# Substitutions in a minibinder against a DUF3052 domain-containing protein

The target was a DUF3052 domain-containing protein.

Target sequence: MPDLSALARKLQLKPGNTVWVWPPNSPAAEALLEDQQIPLADPNAADVALLFTADRTAAQNALTQFADALAATRAVWFIYVKGNRTDINRDTLHALLLEHGWRAISQVSYDGELSALRSRPLKPGESTPT

Starting binder sequence: MSRVEREKKRIRKIFNDLALAVQEAFSDHFMKYGFPGGPKGMEEEQDKVLVALEREEARLLREAEQ

Predicted structure:
Amino acid sequence: MPDLSALARKLQLKPGNTVWVWPPNSPAAEALLEDQQIPLADPNAADVALLFTADRTAAQNALTQFADALAATRAVWFIYVKGNRTDINRDTLHALLLEHGWRAISQVSYDGELSALRSRPLKPGESTPT
Amino acid sequence: MSRVEREKKRIRKIFNDLALAVQEAFSDHFMKYGFPGGPKGMEEEQDKVLVALEREEARLLREAEQ
Repeated sequence: MPDLSALARKLQLKPGNTVWVWPPNSPAAEALLEDQQIPLADPNAADVALLFTADRTAAQNALTQFADALAATRAVWFIYVKGNRTDINRDTLHALLLEHGWRAISQVSYDGELSALRSRPLKPGESTPT
Repeated sequence: MSRVEREKKRIRKIFNDLALAVQEAFSDHFMKYGFPGGPKGMEEEQDKVLVALEREEARLLREAEQ
């Protein structure tokens, strides 16, 4: 059984934080937010963003459509299906992030099916690890 | 914003920055050297550090209210 309190900690969801979930109504997000009593907020106001990206196209759309909001969000998580069952995995997601001026900085297991990859915009002049 | 709330905001910022730094350090190390037990082993060790940060943050936030 997933420990939703531990998951919230790993996702950097702290007391009083708000969350933006994209796309809306993701069941894995609802379970966490309900259990941990975490309120939703708009993309421009949320402390943490949980982006359930089913495939490369979804991740690319999020990076282009919400660039400014995500850049202002403290903790941004791209959540994807484990086991290379889609066209997205940690390596291909990291490459996509770099194409958009972002980098991966931490991965945690969300549950038995999903991984979460924290990412942020590259800093000016930052060399990326390979 | 009250004095207590300003102090709590500063405490939260310190620990938000520390958590990010910890995550970056583990990720950079893993990318260069790997880690015993692979990604899962790294996640477990990273979580131990993040739990310790959470405990200290909570203590300081409680002290700020006193």

Every structure here was predicted, and every binding outcome was computed from the modelled interface rather than measured.

## Design 1: Q23->N, E24->D, E43->K

Combining Q23->N, E24->D and E43->K greatly reduced predicted binding, so the starting design was kept. Originally, binder Q23 hydrogen-bonded to target R118, while binder E24 and E43 formed salt bridges with target R120 and K10, respectively. The variant could not be placed reliably. Shorter side chains may have fallen short of their partners, and lysine may have repelled target K10, but these effects were not separated.

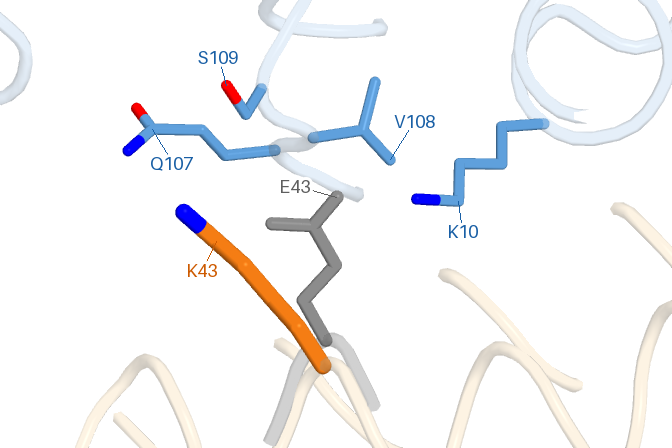
E43->K near target K10, V108 and S109, with the variant laid onto the earlier pose (old side chain gray, new one orange, target residues blue). Only one of the repeated predictions is pictured each time, with dashes for its possible hydrogen bonds; the text follows the consensus of the predictions, so the two can differ.

## Design 2: L20->E, P39->W, V49->A

With L20->E, P39->W and V49->A, predicted binding improved, and this became the best design so far. Binder E20 kept leucine's contact with target I105 and added salt bridges to target R118 and R120. Binder W39 lay against target R90 and Q107, where proline had made no lasting contact. Position 49 stayed off the interface. Both the charge pairing and the broad aromatic ring plausibly helped.

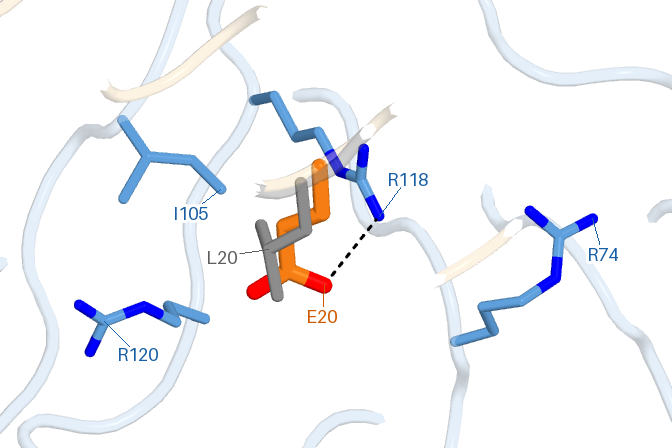
L20->E with target R74, I105, R118 and R120.

## Design 3: M42->K

On its own, M42->K reduced predicted binding and was not kept. The methionine had only grazed target Q107, and lysine found no steady partner. Binder W39 also lost its packing against target R90, as did binder E43 against target S109. Other contacts appeared, but the cost may have come from unsettling these neighbors.

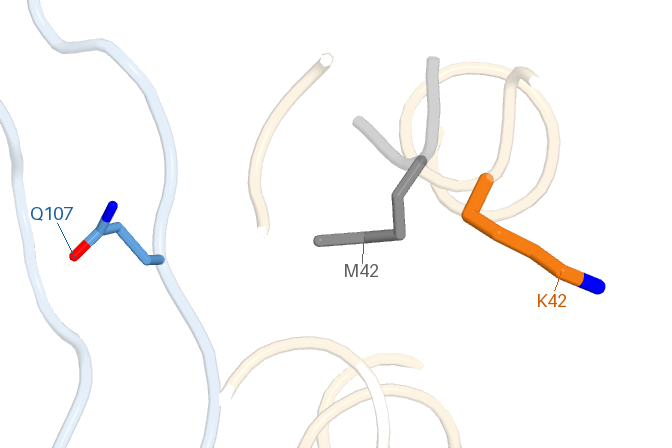
M42->K beside target Q107.

## Design 4: F15->Y, D28->E, E57->F

Predicted binding was sharply reduced by F15->Y, D28->E and E57->F, and all were discarded. Binder F15 had brushed target K14, while binder D28 and E57 had paired with target R103 and K14, respectively. No dependable pose emerged for the variant. Losing the charge at position 57 or lengthening the acid at 28 could have mattered.

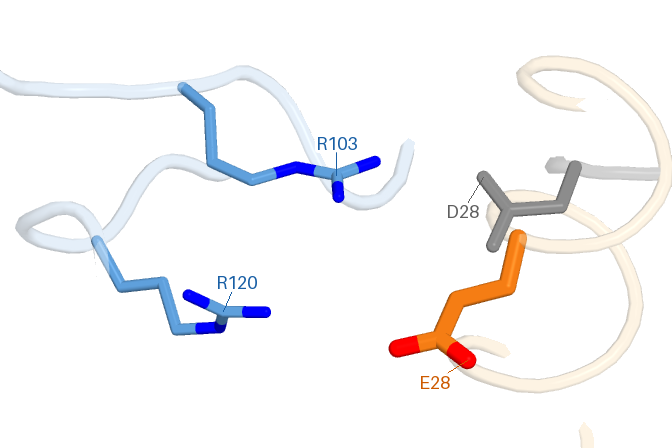
D28->E with target R103 and R120.

## Design 5: F15->I, A19->S, E24->I

The substitutions F15->I, A19->S and E24->I reduced predicted binding, leaving design 2 in place. Binder positions 15 and 19 made only glancing contact before and after. Binder I24 still rested on target I105 but could not replace glutamate's salt bridges to target R103 and R120, the likeliest source of the loss.

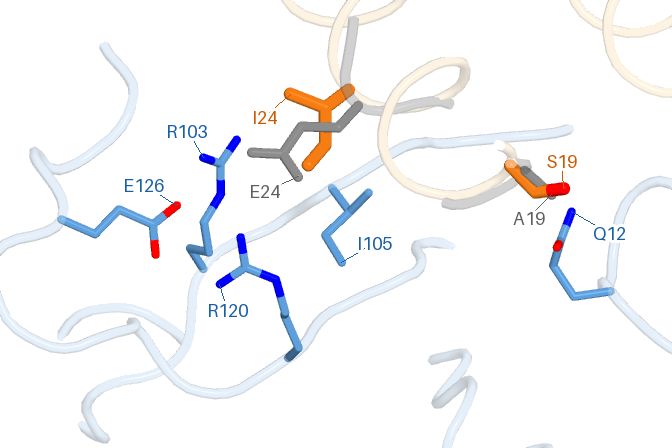
E24->I and A19->S with target Q12, R103, I105 and R120.

## Design 6: N16->D, S27->Y, M42->K

Together, N16->D, S27->Y and M42->K improved predicted binding, and all three were carried forward. Binder N16 had hydrogen-bonded to target K14 and leaned on target R74; the similarly sized but charged aspartate formed salt bridges with both. Where binder S27 had hardly reached the target, tyrosine covered target strand residues A104, I105 and S106.

Binder K42 again lacked a steady contact. Since it had been unfavorable alone, the gain probably came from one or both of the other substitutions.

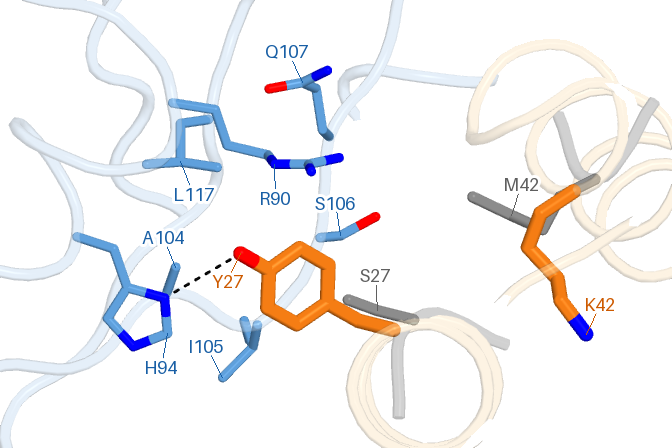
S27->Y and M42->K with target A104, I105, S106 and Q107.

## Design 7: D16->N, A19->P, Y27->F

After D16->N, A19->P and Y27->F, predicted binding was greatly reduced, and design 6 remained the best design so far. There was no trustworthy pose to inspect. Binder A19 had sat against target Q12 from within the first helix, which proline could have distorted. The variant also lacked the charge facing target K14 and R74, so it revealed little about the tyrosine hydroxyl.

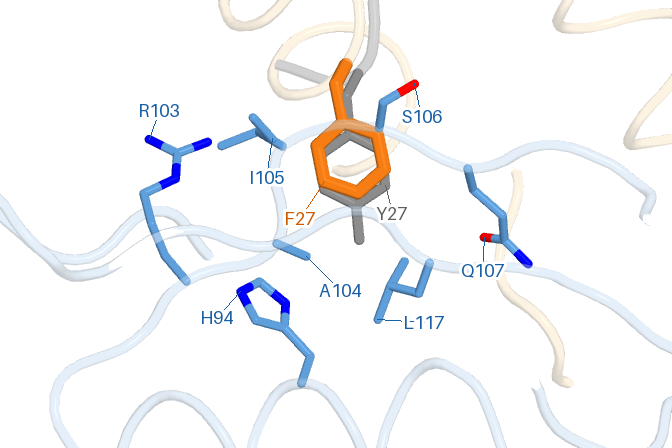
Y27->F with target A104, I105, S106 and L117.

## Design 8: D47->E

The single substitution D47->E reduced predicted binding and was dropped. Glutamate preserved the salt bridge to target R9 but lost aspartate's packing against target K10, and binder E43 came away from target V108. With the charge conserved, the extra methylene apparently fitted less well among these particular neighbors.

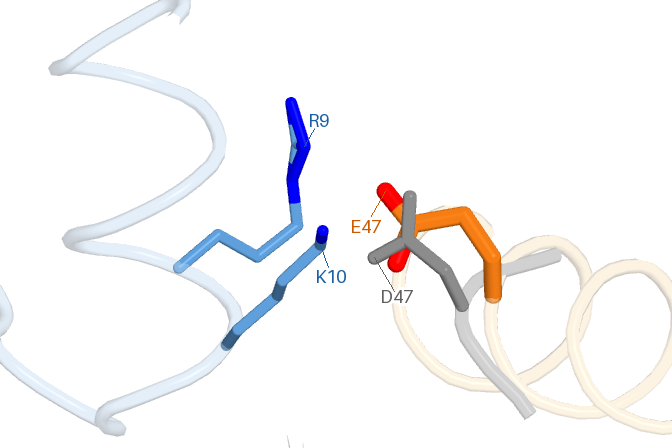
D47->E with target R9 and K10.

## Design 9: Q23->N, E43->S, E57->L

Introducing Q23->N, E43->S and E57->L reduced predicted binding severely, and none was retained. Binder Q23 had hydrogen-bonded to target R118 and the backbone of target K10, while binder E43 and E57 had paired with target K10 and K14, respectively. The variant's placement was too uncertain to interpret, but shortening the amide while removing both acids plausibly weakened the hold of both helices.

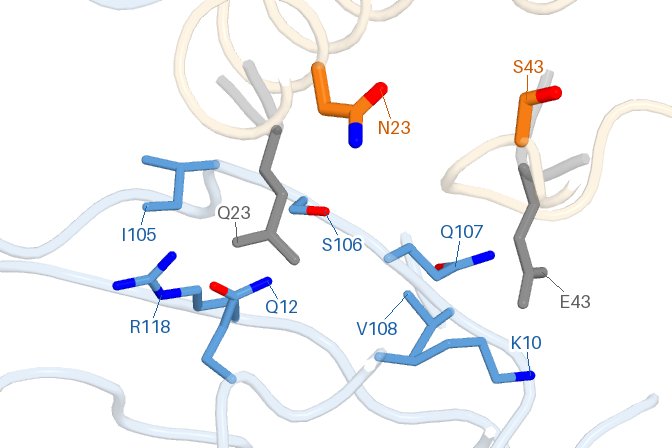
Q23->N and E43->S with target K10, S106, V108 and R118.

## Design 10: E20->Q, E54->L, E57->L

The design carrying E20->Q, E54->L and E57->L showed greatly reduced predicted binding and was set aside. These binder glutamates had formed salt bridges with target R118, R9 and K14, respectively. No reliable complex was obtained, although removing so much negative charge opposite a basic surface offered a reasonable explanation.

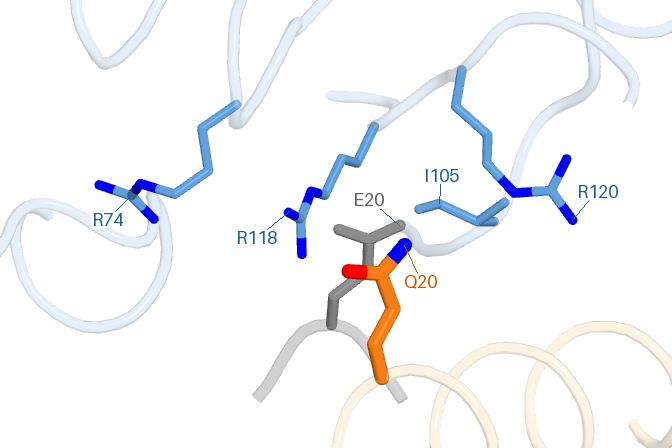
E20->Q with target R74, I105, R118 and R120.

## Design 11: M31->E

M31->E left predicted binding essentially unchanged, so methionine stayed. It had skimmed target T130, and glutamate only skimmed target R90 and H94. Binder Y27 gained a hydrogen bond to target R90, while binder E54 lost packing against target R9. An added acid seemed to offer little without a firm partner.

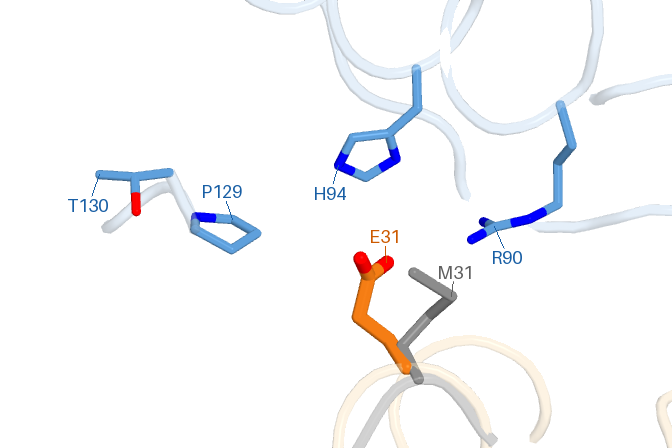
M31->E with target R90, H94, P129 and T130.

## Design 12: E24->R

Predicted binding was reduced by E24->R, which was not adopted. The backbone hydrogen bond to target I105 survived, but glutamate's salt bridges to target R103 and R120 disappeared. Arginine instead lay against the former and brought a like charge close to the latter. Although binder E24 had itself been near the acidic target E126, the arginines appeared to set the local preference.

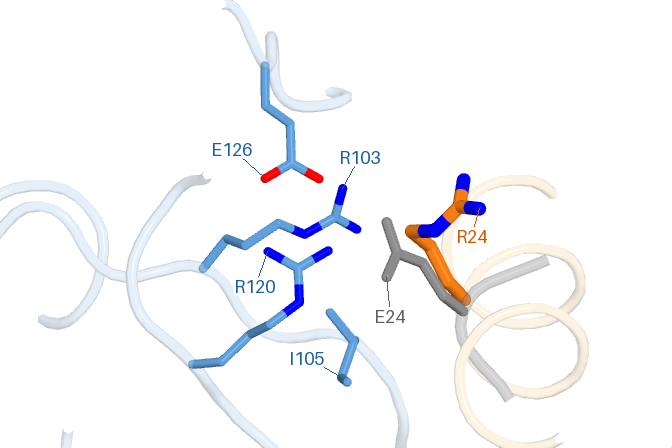
E24->R with target R103, I105, R120 and E126.

## Design 13: D16->Y

D16->Y reduced predicted binding, and aspartate was retained. Tyrosine spread along the target loop from Q12 to P15 and hydrogen-bonded to the backbone of target L13, giving up the salt bridges to target K14 and R74. The binder also shifted, and its E20 lost packing against target I105 and R118. The new loop contacts seemingly did not repay those losses.

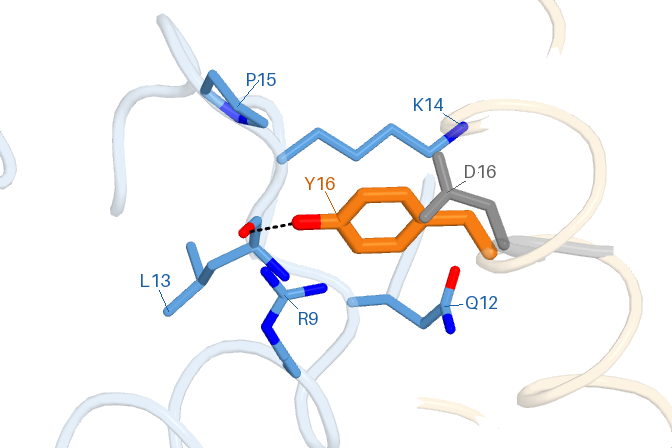
D16->Y with target Q12, L13, K14 and P15, the old binder laid onto the new pose.

## Design 14: Y27->E

With Y27->E, predicted binding was reduced by a wide margin, so tyrosine stayed. The binder adopted a different pose, in which its E27 touched target S106, hydrogen-bonded to target Q12 and paired with target R118. This suggested that the ring's packing across target A104 to S106 had helped orient the binder, a job another acid could not do.

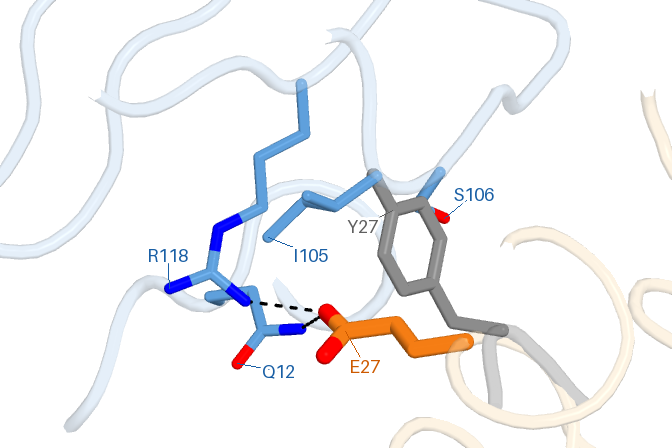
Y27->E with target Q12, I105, S106 and R118, the old binder laid onto the new pose.

## Design 15: R12->L, E24->Q, E57->I

The combination of R12->L, E24->Q and E57->I reduced predicted binding and was not carried forward. Binder R12 had been marginal, and leucine made no lasting contact. Binder Q24 still touched target I105 but offered a hydrogen bond to target R120 in place of glutamate's salt bridges. Binder I57 lost the pairing with target K14. Either missing charge could have contributed.

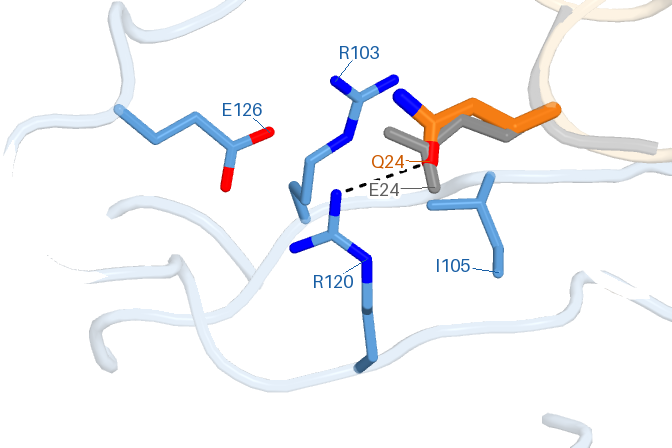
E24->Q with target R103, I105, R120 and E126.

## Design 16: D47->E, L50->I, E54->A

Predicted binding was about the same after D47->E, L50->I and E54->A, and design 6 stayed the best design so far. All three positions had contacted target R9. Binder E47 kept its salt bridge and now also packed against that arginine, whereas binder I50 barely reached it and A54 let go. Because D47->E alone had been unfavorable, its effect seemed to depend on its neighbors, though the contacts did not fully explain the balance.

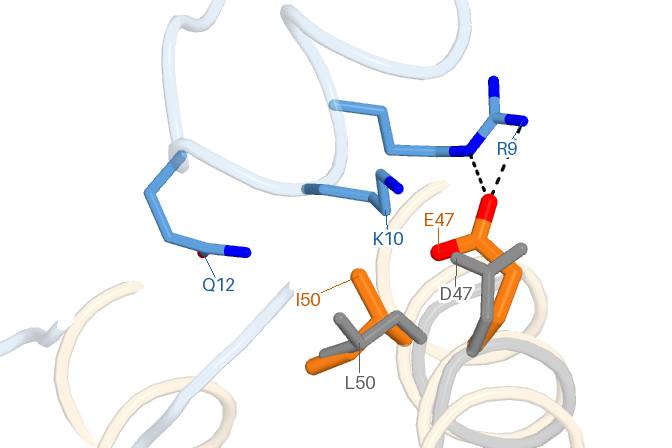
D47->E and L50->I with target R9, K10 and Q12.

## Design 17: E20->D, M31->I, E54->Q

E20->D, M31->I and E54->Q together reduced predicted binding and were discarded. Binder D20 formed salt bridges with target R74 and R118 but lacked glutamate's packing against target I105 and R118. Binder Q54 lost the salt bridge to target R9, and position 31 remained peripheral. Since design 16 had tolerated losing binder E54, the shorter acid at 20 was a plausible, unproven cause.

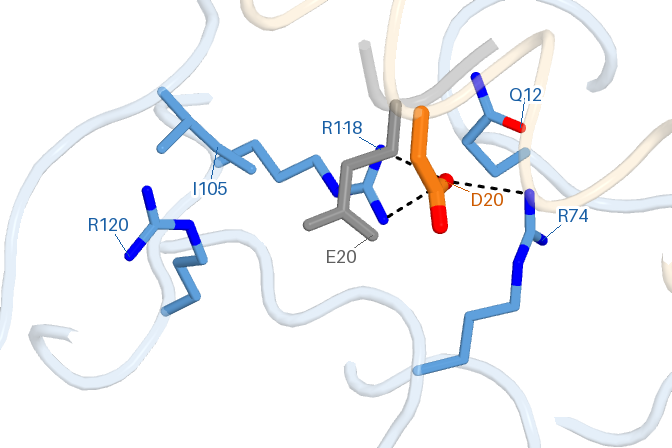
E20->D with target R74, I105, R118 and R120.

## Design 18: Q46->E

Q46->E improved predicted binding and was kept. Both glutamine and glutamate hydrogen-bonded to target S106, and binder E43 gained packing against target K10. A charged acceptor may have strengthened the hydrogen bond or better complemented the basic surface; the small contact change did not settle the reason.

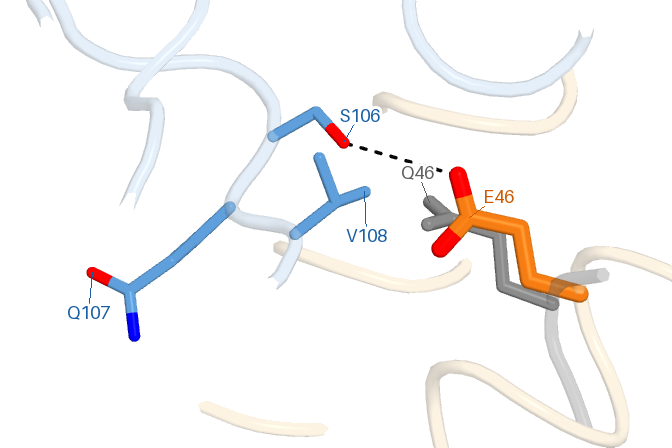
Q46->E with target S106, Q107 and V108.

## The final design

Design 18 was the best overall, with a confidently modelled interface and greatly improved predicted binding relative to the start. It carried N16->D, L20->E, S27->Y, P39->W, M42->K, Q46->E and V49->A.

Final binder sequence: MSRVEREKKRIRKIFDDLAEAVQEAFYDHFMKYGFPGGWKGKEEEEDKALVALEREEARLLREAEQ

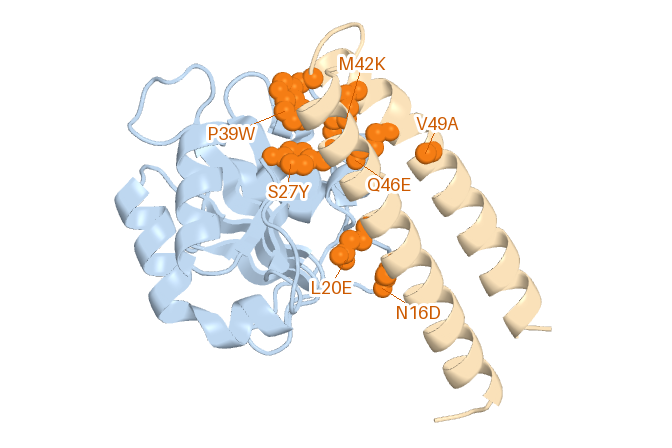
The whole final complex, with the target pale blue, the binder pale orange and side chains that differ from the start as orange spheres.

## What this target wanted from a binder

The predictions favored acids placed against the target's lysines and arginines, together with aromatic packing. On the binder's first helix, that meant D16 facing target K14 and R74, E20 reaching target I105 and R118, E24 pairing with target R103 and R120, and D28 beside target R103. Binder Q23 supplied hydrogen bonds, and binder Y27 covered the target strand from A104 to S106.

On the second helix, the favored design placed binder E43 at target K10, D47 at target R9 and E57 at target K14. Glutamate was preferred to glutamine at binder position 46, and binder W39 added a large ring against target R90 and Q107. Support for binder positions 20, 23, 28, 39, 43 and 57 came only from contacts and combined substitutions. Position 31 tolerated glutamate, and binder E54 was dispensable in one combination.

The predictions argued against neutralizing or reversing the paired acids, especially at binder positions 16 and 24, and against trading the ring at 27 for a charge. More tentatively, they disfavored shorter side chains at 20 and 23 and proline within the first helix.